Scientist: The target is the DUF4219 domain-containing protein from Ananas comosus var. bracteatus: MALNRMIQPQLPKFTGKNFDYWSIQIKCLFSSQKLWDIVKDGFKDVTDSEFEILTAAKKEALKDCRKKDRKALFFLYQAVDEAIFERLSNAKIAKEAWDMLERVIEVQIK

The starting minibinder is: MSEELSDEEIIREFKKYFKKMLKELGVSDEEREEYMDMLEGLDEWEIIDKFREIMKEVFKRRR

Predicted complex (target, then binder):
């Protein structure tokens, strides 16, 4: 039941209201997909040459971070309305997009 | 069912969402197909960049 709702195109939408409720639902989604840590903390990417000299374990960890980051961005874009999406489109990683959302909410709370 | 979604599943759902959003924004059937064709052959990272470009153009045209 819950997984089918997450696969469906009806993710919760943030419209500038009910951020607390929306954020709880989005964080639950991220946690269920093992994405919340990469959204909250971000990750440090590296150049191709830096990647090649990493140990096999570090290469695997970085590939995992990159995949998780892209998945989180796909979910975030679907979870916001078009006005908020326009702001998020300048973020390069999911952490930047999430931080932008928090800034929007801090302004609106006032 | 409780496992992580695959990259292919996420991309497929994203393309469905993108097509629906373009329709809701009033993009014609012909333009919508052209935008969807631009995503063919792109990897996961390239799709994100192309999507951002398309949406900026769509928002620009609505103004």
């Amino acid at each position: 039941m819950a997984l089918n709702r997450m696969i469906q195109p009806q993710l919760p939408k943030f419209t500038g209201k009910n951020f607390d409720y929306w954020s709880i639902q989005i964080k639950c989604l991220f946690s269920s997909q093992k994405l919340w840590d990469i959204v909250k903390d971000g990750f440090k990417d590296v150049t191709d040459s830096e990647f090649e000299i990493l140990t096999a374990a570090k290469k695997e960890a970085l590939k995992d971070c990159r995949k998780k980051d892209r998945k989180a961005l796909f979910f975030l874009y679907q979870a916001v309305d078009e006005a908020i999406f326009e702001r998020l489109s300048n973020a390069k990683i999911a952490k930047e997009a999430w931080d932008m959302l928090e800034r929007v909410i801090e302004v609106q709370i006032k | 069912m409780s496992e992580e979604l695959s990259d292919e599943e996420i991309i497929r759902e994203f393309k469905k969402y993108f097509k629906k959003m373009l329709k809701e924004l009033g993009v014609s059937d012909e333009e919508r197909e052209e935008y969807m064709d631009m995503l063919e052959g792109l990897d996961e990272w390239e799709i994100i960049d192309k999507f951002r470009e398309i949406m900026k153009e769509v928002f620009k045209r609505r103004r």

The structures and binding effects discussed here, however plausible, are computed rather than measured.

What's the likely effect of R63Q? This arginine ends the binder and only grazes the target's E86.

Colleague: Likely no real change, so the parent stays. Q63 finds no lasting partner, but there was little to lose.

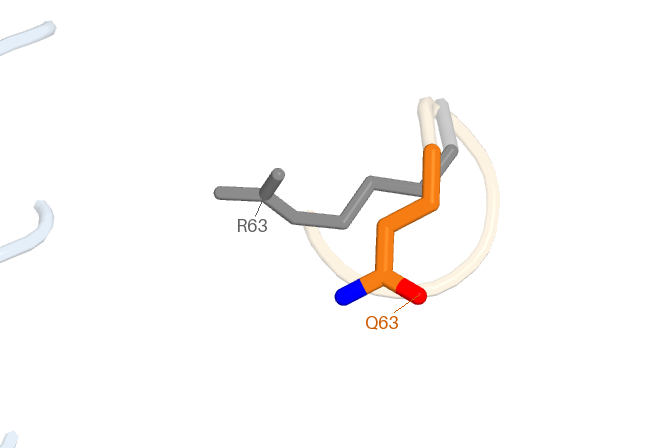
R63Q, with the old binder overlaid on the new pose, old side chain gray and new orange; target residues, blue in close-ups, are too distant to appear. Each close-up shows one of several predicted models, with close polar atoms joined by dashes; the text follows the consensus of the predictions, so the two can differ.

Scientist: What's the binding outcome of W45V, in helix 3, where tryptophan leans on the target's R70?

Colleague: A predicted improvement, and this becomes the parent. V45 nestles against the target's R66, K67 and R70, while binder E44 gains a salt bridge to K67. The smaller side chain probably fits better against these long basic residues.

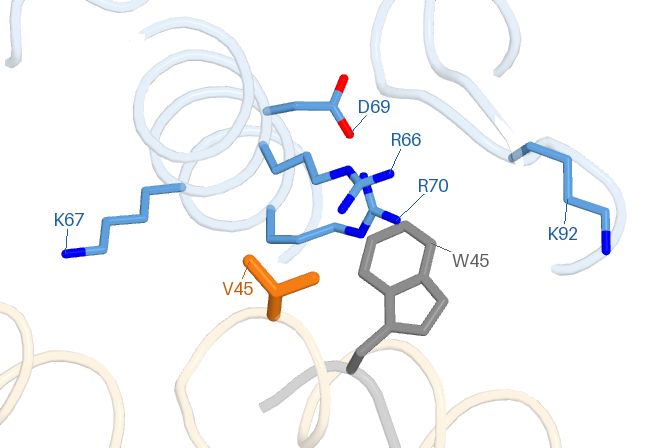
W45V with target R66, K67, D69, R70 and K92.

Scientist: How do L5N, E13N and K56L alter the interaction? Loop residue L5 touches target I7 and F75, with backbone hydrogen bonds to Q33 and K71. E13, in helix 1, meets Q8 and F74; K56, in helix 3, brushes S89 and N90.

Colleague: They leave it essentially unaltered in the prediction, and the parent stays. Both asparagines lose contact, while L56 rests on target S89. The old contacts may be dispensable, or their loss offset.

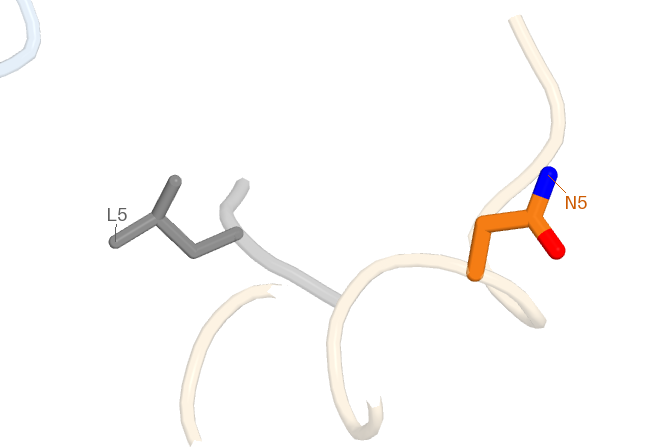
L5N, with the old binder overlaid on the new pose and no target residue within range.

Scientist: Is F59M harmful or helpful? This helix 3 phenylalanine covers target E82, F85 and E86.

Colleague: Neither; it is predicted to be roughly neutral and isn't kept. Methionine reaches the same residues, suggesting that a ring is unnecessary here.

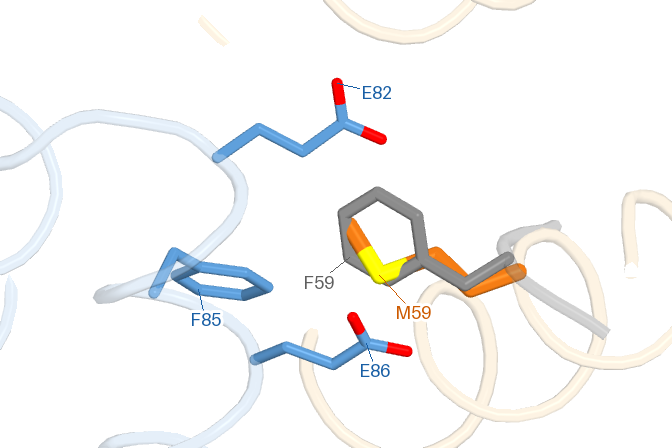
F59M with target E82, F85 and E86.

Scientist: What's the likely effect of E3L, D7R, I48L and M55V? E3's backbone bonds to target Q33, and D7, starting helix 1, pairs with K67. In helix 3, I48 touches R70 and M55 touches F85.

Colleague: Likely a loss in binding, so the parent stands. L48 adds target L73 and Y77, and V55 retains F85, but L3 and R7 disengage. Replacing an acid with a base near the target's lysines may hurt, though no substitution is isolated.

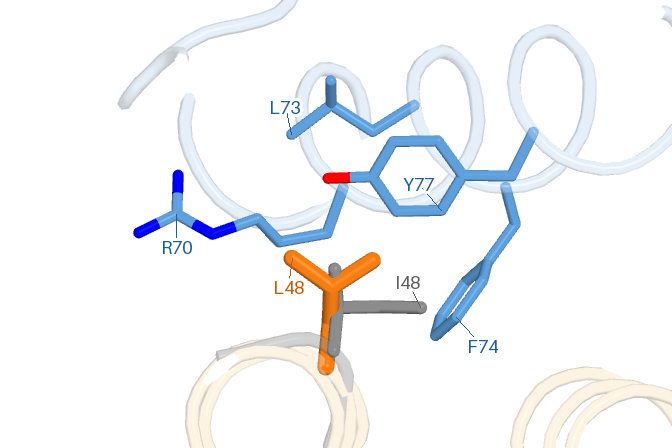
I48L with target R70, L73, F74 and Y77.

Scientist: What's the binding outcome of M1S, S2M, D7E and Y17F? M1 is free, S2 skims target S32 and K34, and D7 pairs with K67. Y17, in helix 1, touches F74 and Q78 and hydrogen-bonds to Y77's backbone.

Colleague: A computed improvement, and all are carried forward. F17 gives up the hydrogen bond and lies against target F74, Y77 and Q78, a largely aromatic patch that may suit it. S1 and M2 hardly engage and E7 loses the salt bridge, so contacts don't clearly explain the gain.

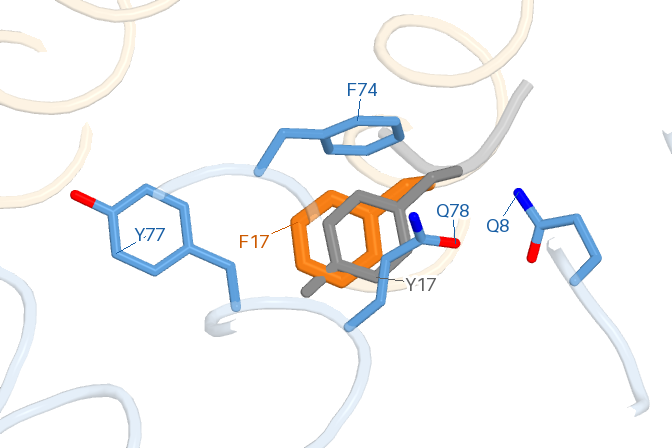
Y17F with target Q8, F74, Y77 and Q78.

Scientist: How do S1G, L5E, V45Y and R52D alter the interaction? S1 is free, L5 touches the target around I7 and F75, and V45 meets R66, K67 and R70. R52, in helix 3, lies against K92 and near R70.

Colleague: The predicted interaction is greatly diminished, and the parent stays. No reliable binding arrangement emerges, so new contacts can't be read. Tyrosine restores bulk where valine was favored, a plausible but unproven cause.

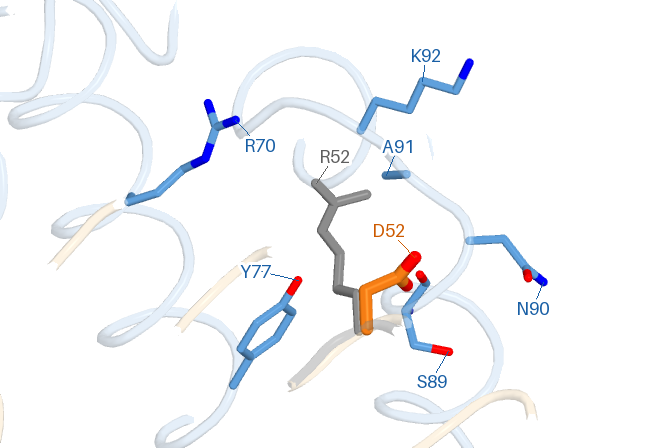
R52D, with the variant overlaid on the parent's pose, beside target R70, Y77, S89, N90, A91 and K92.

Scientist: Are E3S, R12F, E24R and F59M harmful or helpful? E3's backbone bonds to target Q33, F59 covers F85 and E86, and R12 and E24, in helix 1, have no stable partners.

Colleague: Roughly neutral in the model, so none is kept. S3 brushes the target, F12 stays clear, and R24 nears the like-charged target K13. M59 again preserves phenylalanine's contacts.

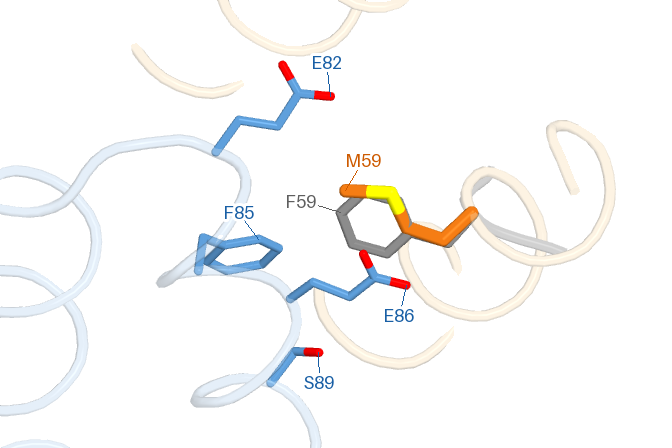
F59M with target E82, F85, E86 and S89.

Scientist: What's the likely effect of F14D, E24I, I48Q and F51L? F14, in helix 1, touches target F74, and E24 is free. In helix 3, I48 meets R70, and F51 meets Y77 and F85.

Colleague: Likely a large loss in binding, with no trustworthy placement of the binder, so the parent remains. Aspartate and glutamine at hydrophobic positions could disrupt the interface or the binder's own fold.

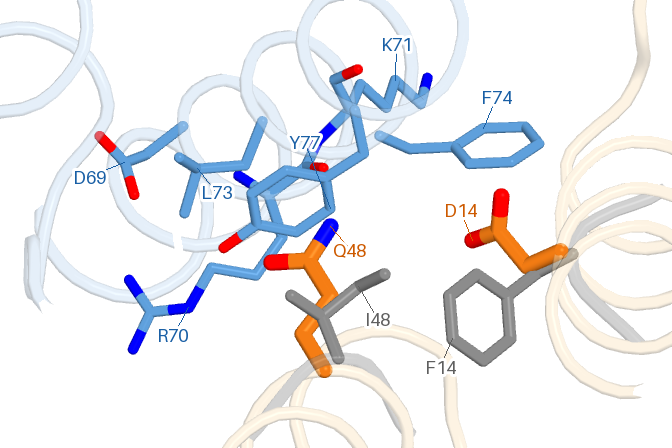
I48Q and F14D, with the variant overlaid on the parent's pose, beside target D69, R70, K71, L73, F74 and Y77.

Scientist: What's the binding outcome of I10T, E13Q, F18M and I47A? In helix 1, I10 touches target K71 and F74, and E13 reaches N4, Q8 and F74. F18 and I47 have no stable target partners.

Colleague: No meaningful shift is predicted, and the parent stays. T10 and Q13 keep only target F74, perhaps the contact that matters, while M18 and A47 remain uninvolved.

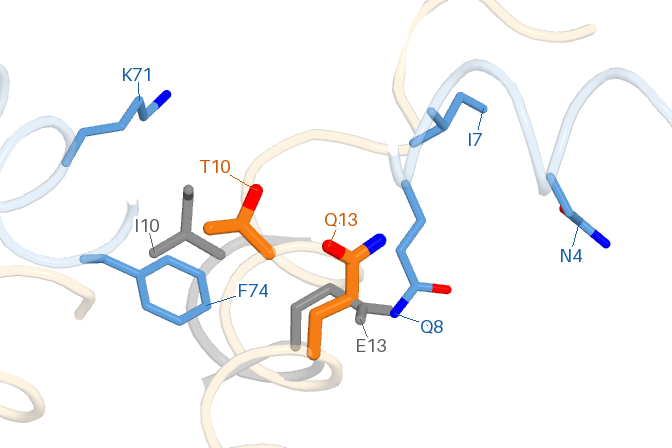
E13Q and I10T with target N4, I7, Q8, K71 and F74.

Scientist: How do R12N, E44Y, I48Y and F59L alter the interaction? R12 is free; along helix 3, E44 touches target K67, I48 touches R70, and F59 covers F85 and E86.

Colleague: The modelled interaction is diminished, so none is kept. Both tyrosines spread across the target, with Y48 hydrogen-bonding to Y77 and A91's backbone. However, L59 loses F85, and binder E13 and F17 leave F74. The added bulk may displace more useful contacts.

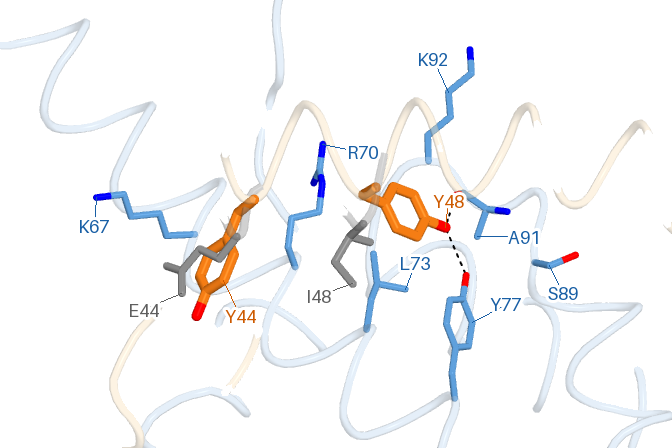
I48Y and E44Y with target K67, R70, L73, Y77, S89, A91 and K92.

Scientist: Are E3R, I10R, F51L and R52Q harmful or helpful? E3 bonds to target Q33, I10 meets K71 and F74, F51 meets Y77 and F85, and R52 sits by R70 and K92.

Colleague: Neither, by prediction, so the parent stays, although the binder shifts position. R3 loses its bond and R10 nears the like-charged target K71. L51 keeps its partners, and Q52 hydrogen-bonds to Y77 and A91's backbone. Gains and losses may cancel.

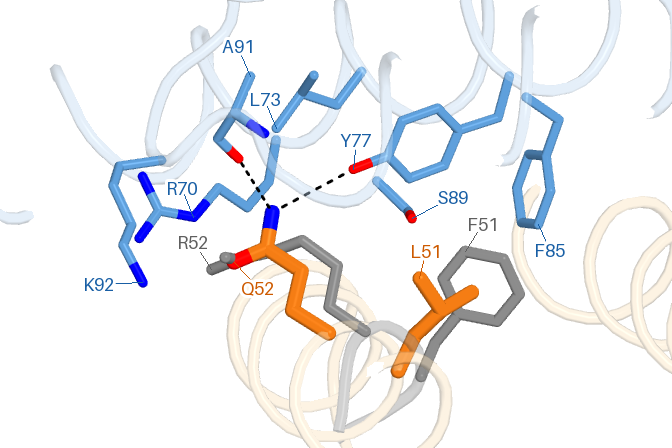
R52Q and F51L with target R70, L73, Y77, F85, S89, A91 and K92.

Scientist: What's the likely effect of M21W, E44L and I48V? M21, in helix 1, touches target F85, E44 touches K67, and I48 touches R70.

Colleague: Likely a gain in binding, making this the parent. W21 spans target E82 and F85, L44 meets K71, and V48 reaches R70 and L73. Binder E7 now pairs with K67, and R52 hydrogen-bonds to Y77. A broad ring at 21 and a compact residue at 48 may fit better, but the credit can't be divided.

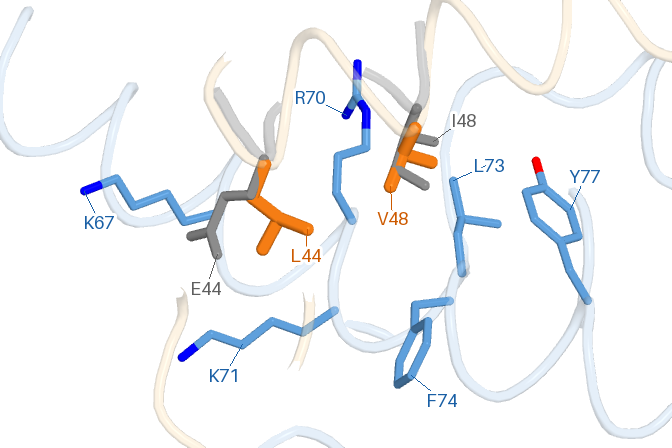
I48V and E44L with target K67, R70, K71, L73, F74 and Y77.

Scientist: What's the binding outcome of E4R, E7N and R52T? Loop residue E4 touches target Q33, E7 pairs with K67, and R52 bonds to Y77 and touches S89.

Colleague: A predicted reduction, so the parent stands. R4 only skims the target, N7 trades its salt bridge for a hydrogen bond to K71, and T52 keeps S89 but loses Y77. Removing acids near a basic surface and shortening residue 52 could both contribute.

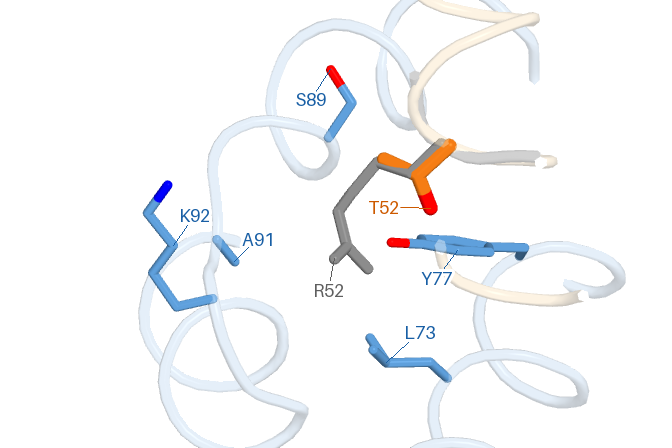
R52T with target L73, Y77, S89, A91 and K92.

Scientist: How do E3R, V45L, M55K and R63A alter the interaction? E3 bonds to target Q33, V45 meets R66, K67 and R70, M55 touches F85, and R63 pairs with E86.

Colleague: It is predicted to be sharply diminished, and none is kept. R3 retains its bond, but A63 loses its salt bridge. L45 trades target R70 for K63, and K55 leaves F85 to hydrogen-bond with S89 and N90. Extra length at 45 and charge at 55 are plausible causes.

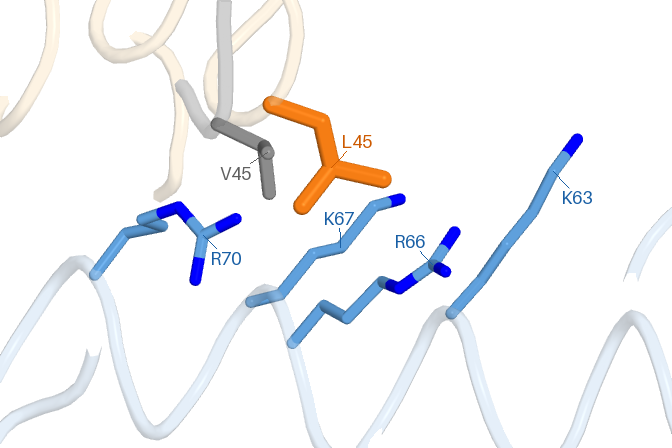
V45L with target K63, R66, K67 and R70.

Scientist: Is K20E harmful or helpful? This helix 1 lysine has no lasting target contact.

Colleague: Neither, in the model, and the parent stays. Glutamate finds no partner either, which probably explains why reversing the charge matters little.

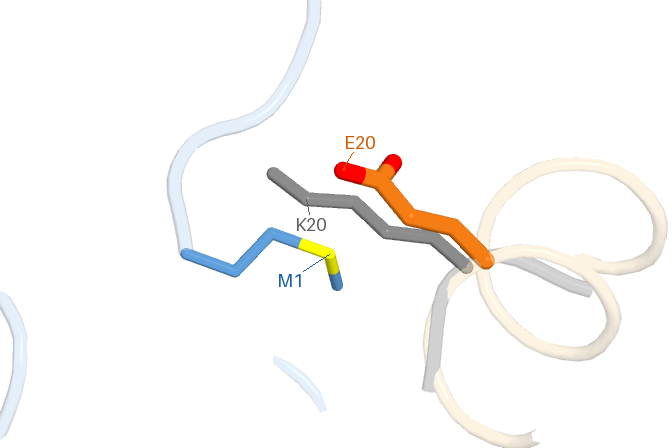
K20E with target M1.

Scientist: What's the likely effect of E13Q, F14L, K16V and F59M? E13 and F14 touch target F74, K16 in helix 1 is free, and F59 covers E82, F85 and E86.

Colleague: Likely a gain in binding, and all are kept. Q13 adds target I7, L14 and M59 retain their partners, and V16 stays clear. Binder I10 gains F75 and F17 regains F74. Since F59M alone was neutral, a better fit of helix 1 may be responsible.

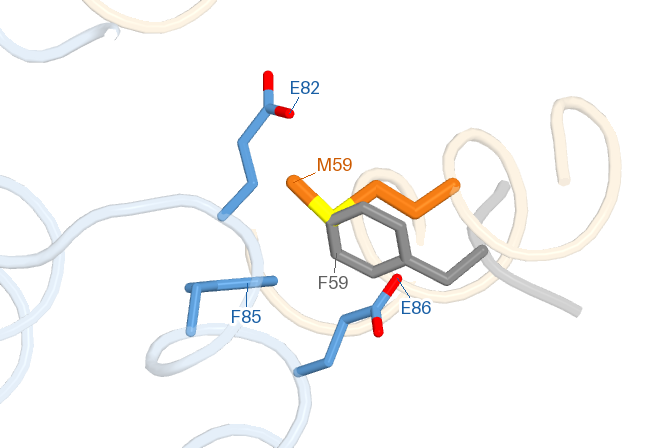
F59M with target E82, F85 and E86.

Scientist: Which design comes out best overall?

Colleague: That last variant, with a confidently modelled interface and far better predicted binding than the start: SMEELSEEEIIRQLKVFFKKWLKELGVSDEEREEYMDMLEGLDLVEIVDKFREIMKEVMKRRR

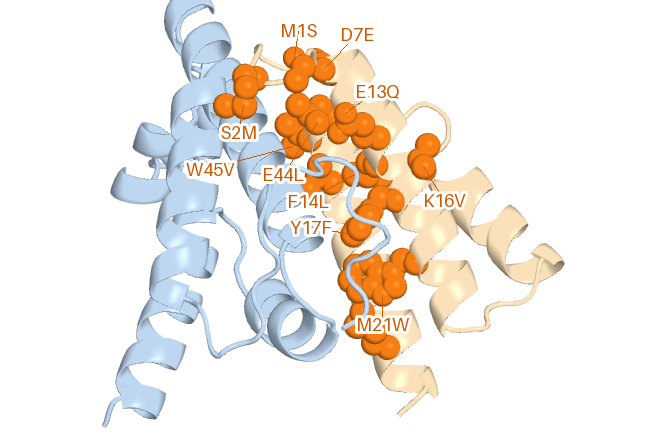
The final complex, target pale blue and binder pale orange, with side chains that differ from the start as orange spheres.

Scientist: What does this target want from a binder?

Colleague: The predictions favor hydrophobic cover for its aromatic residues: binder I10, L14 and F17 over F74, F51 against Y77, and W21, M55 and M59 around F85. Position 51 also tolerates leucine, and 59 phenylalanine. Compact valines suit 45 and 48, beside target R70, while a long polar residue at 52 can hydrogen-bond to Y77. Around the edges, binder E7, E24 and D49 pair with target K67, R5 and R70, and binder R63 with E86.

They disfavor larger residues at 45 and 48, charge at 14 or 55, short side chains at 52, and losing the acid at 7, though most of these warnings come from combined substitutions.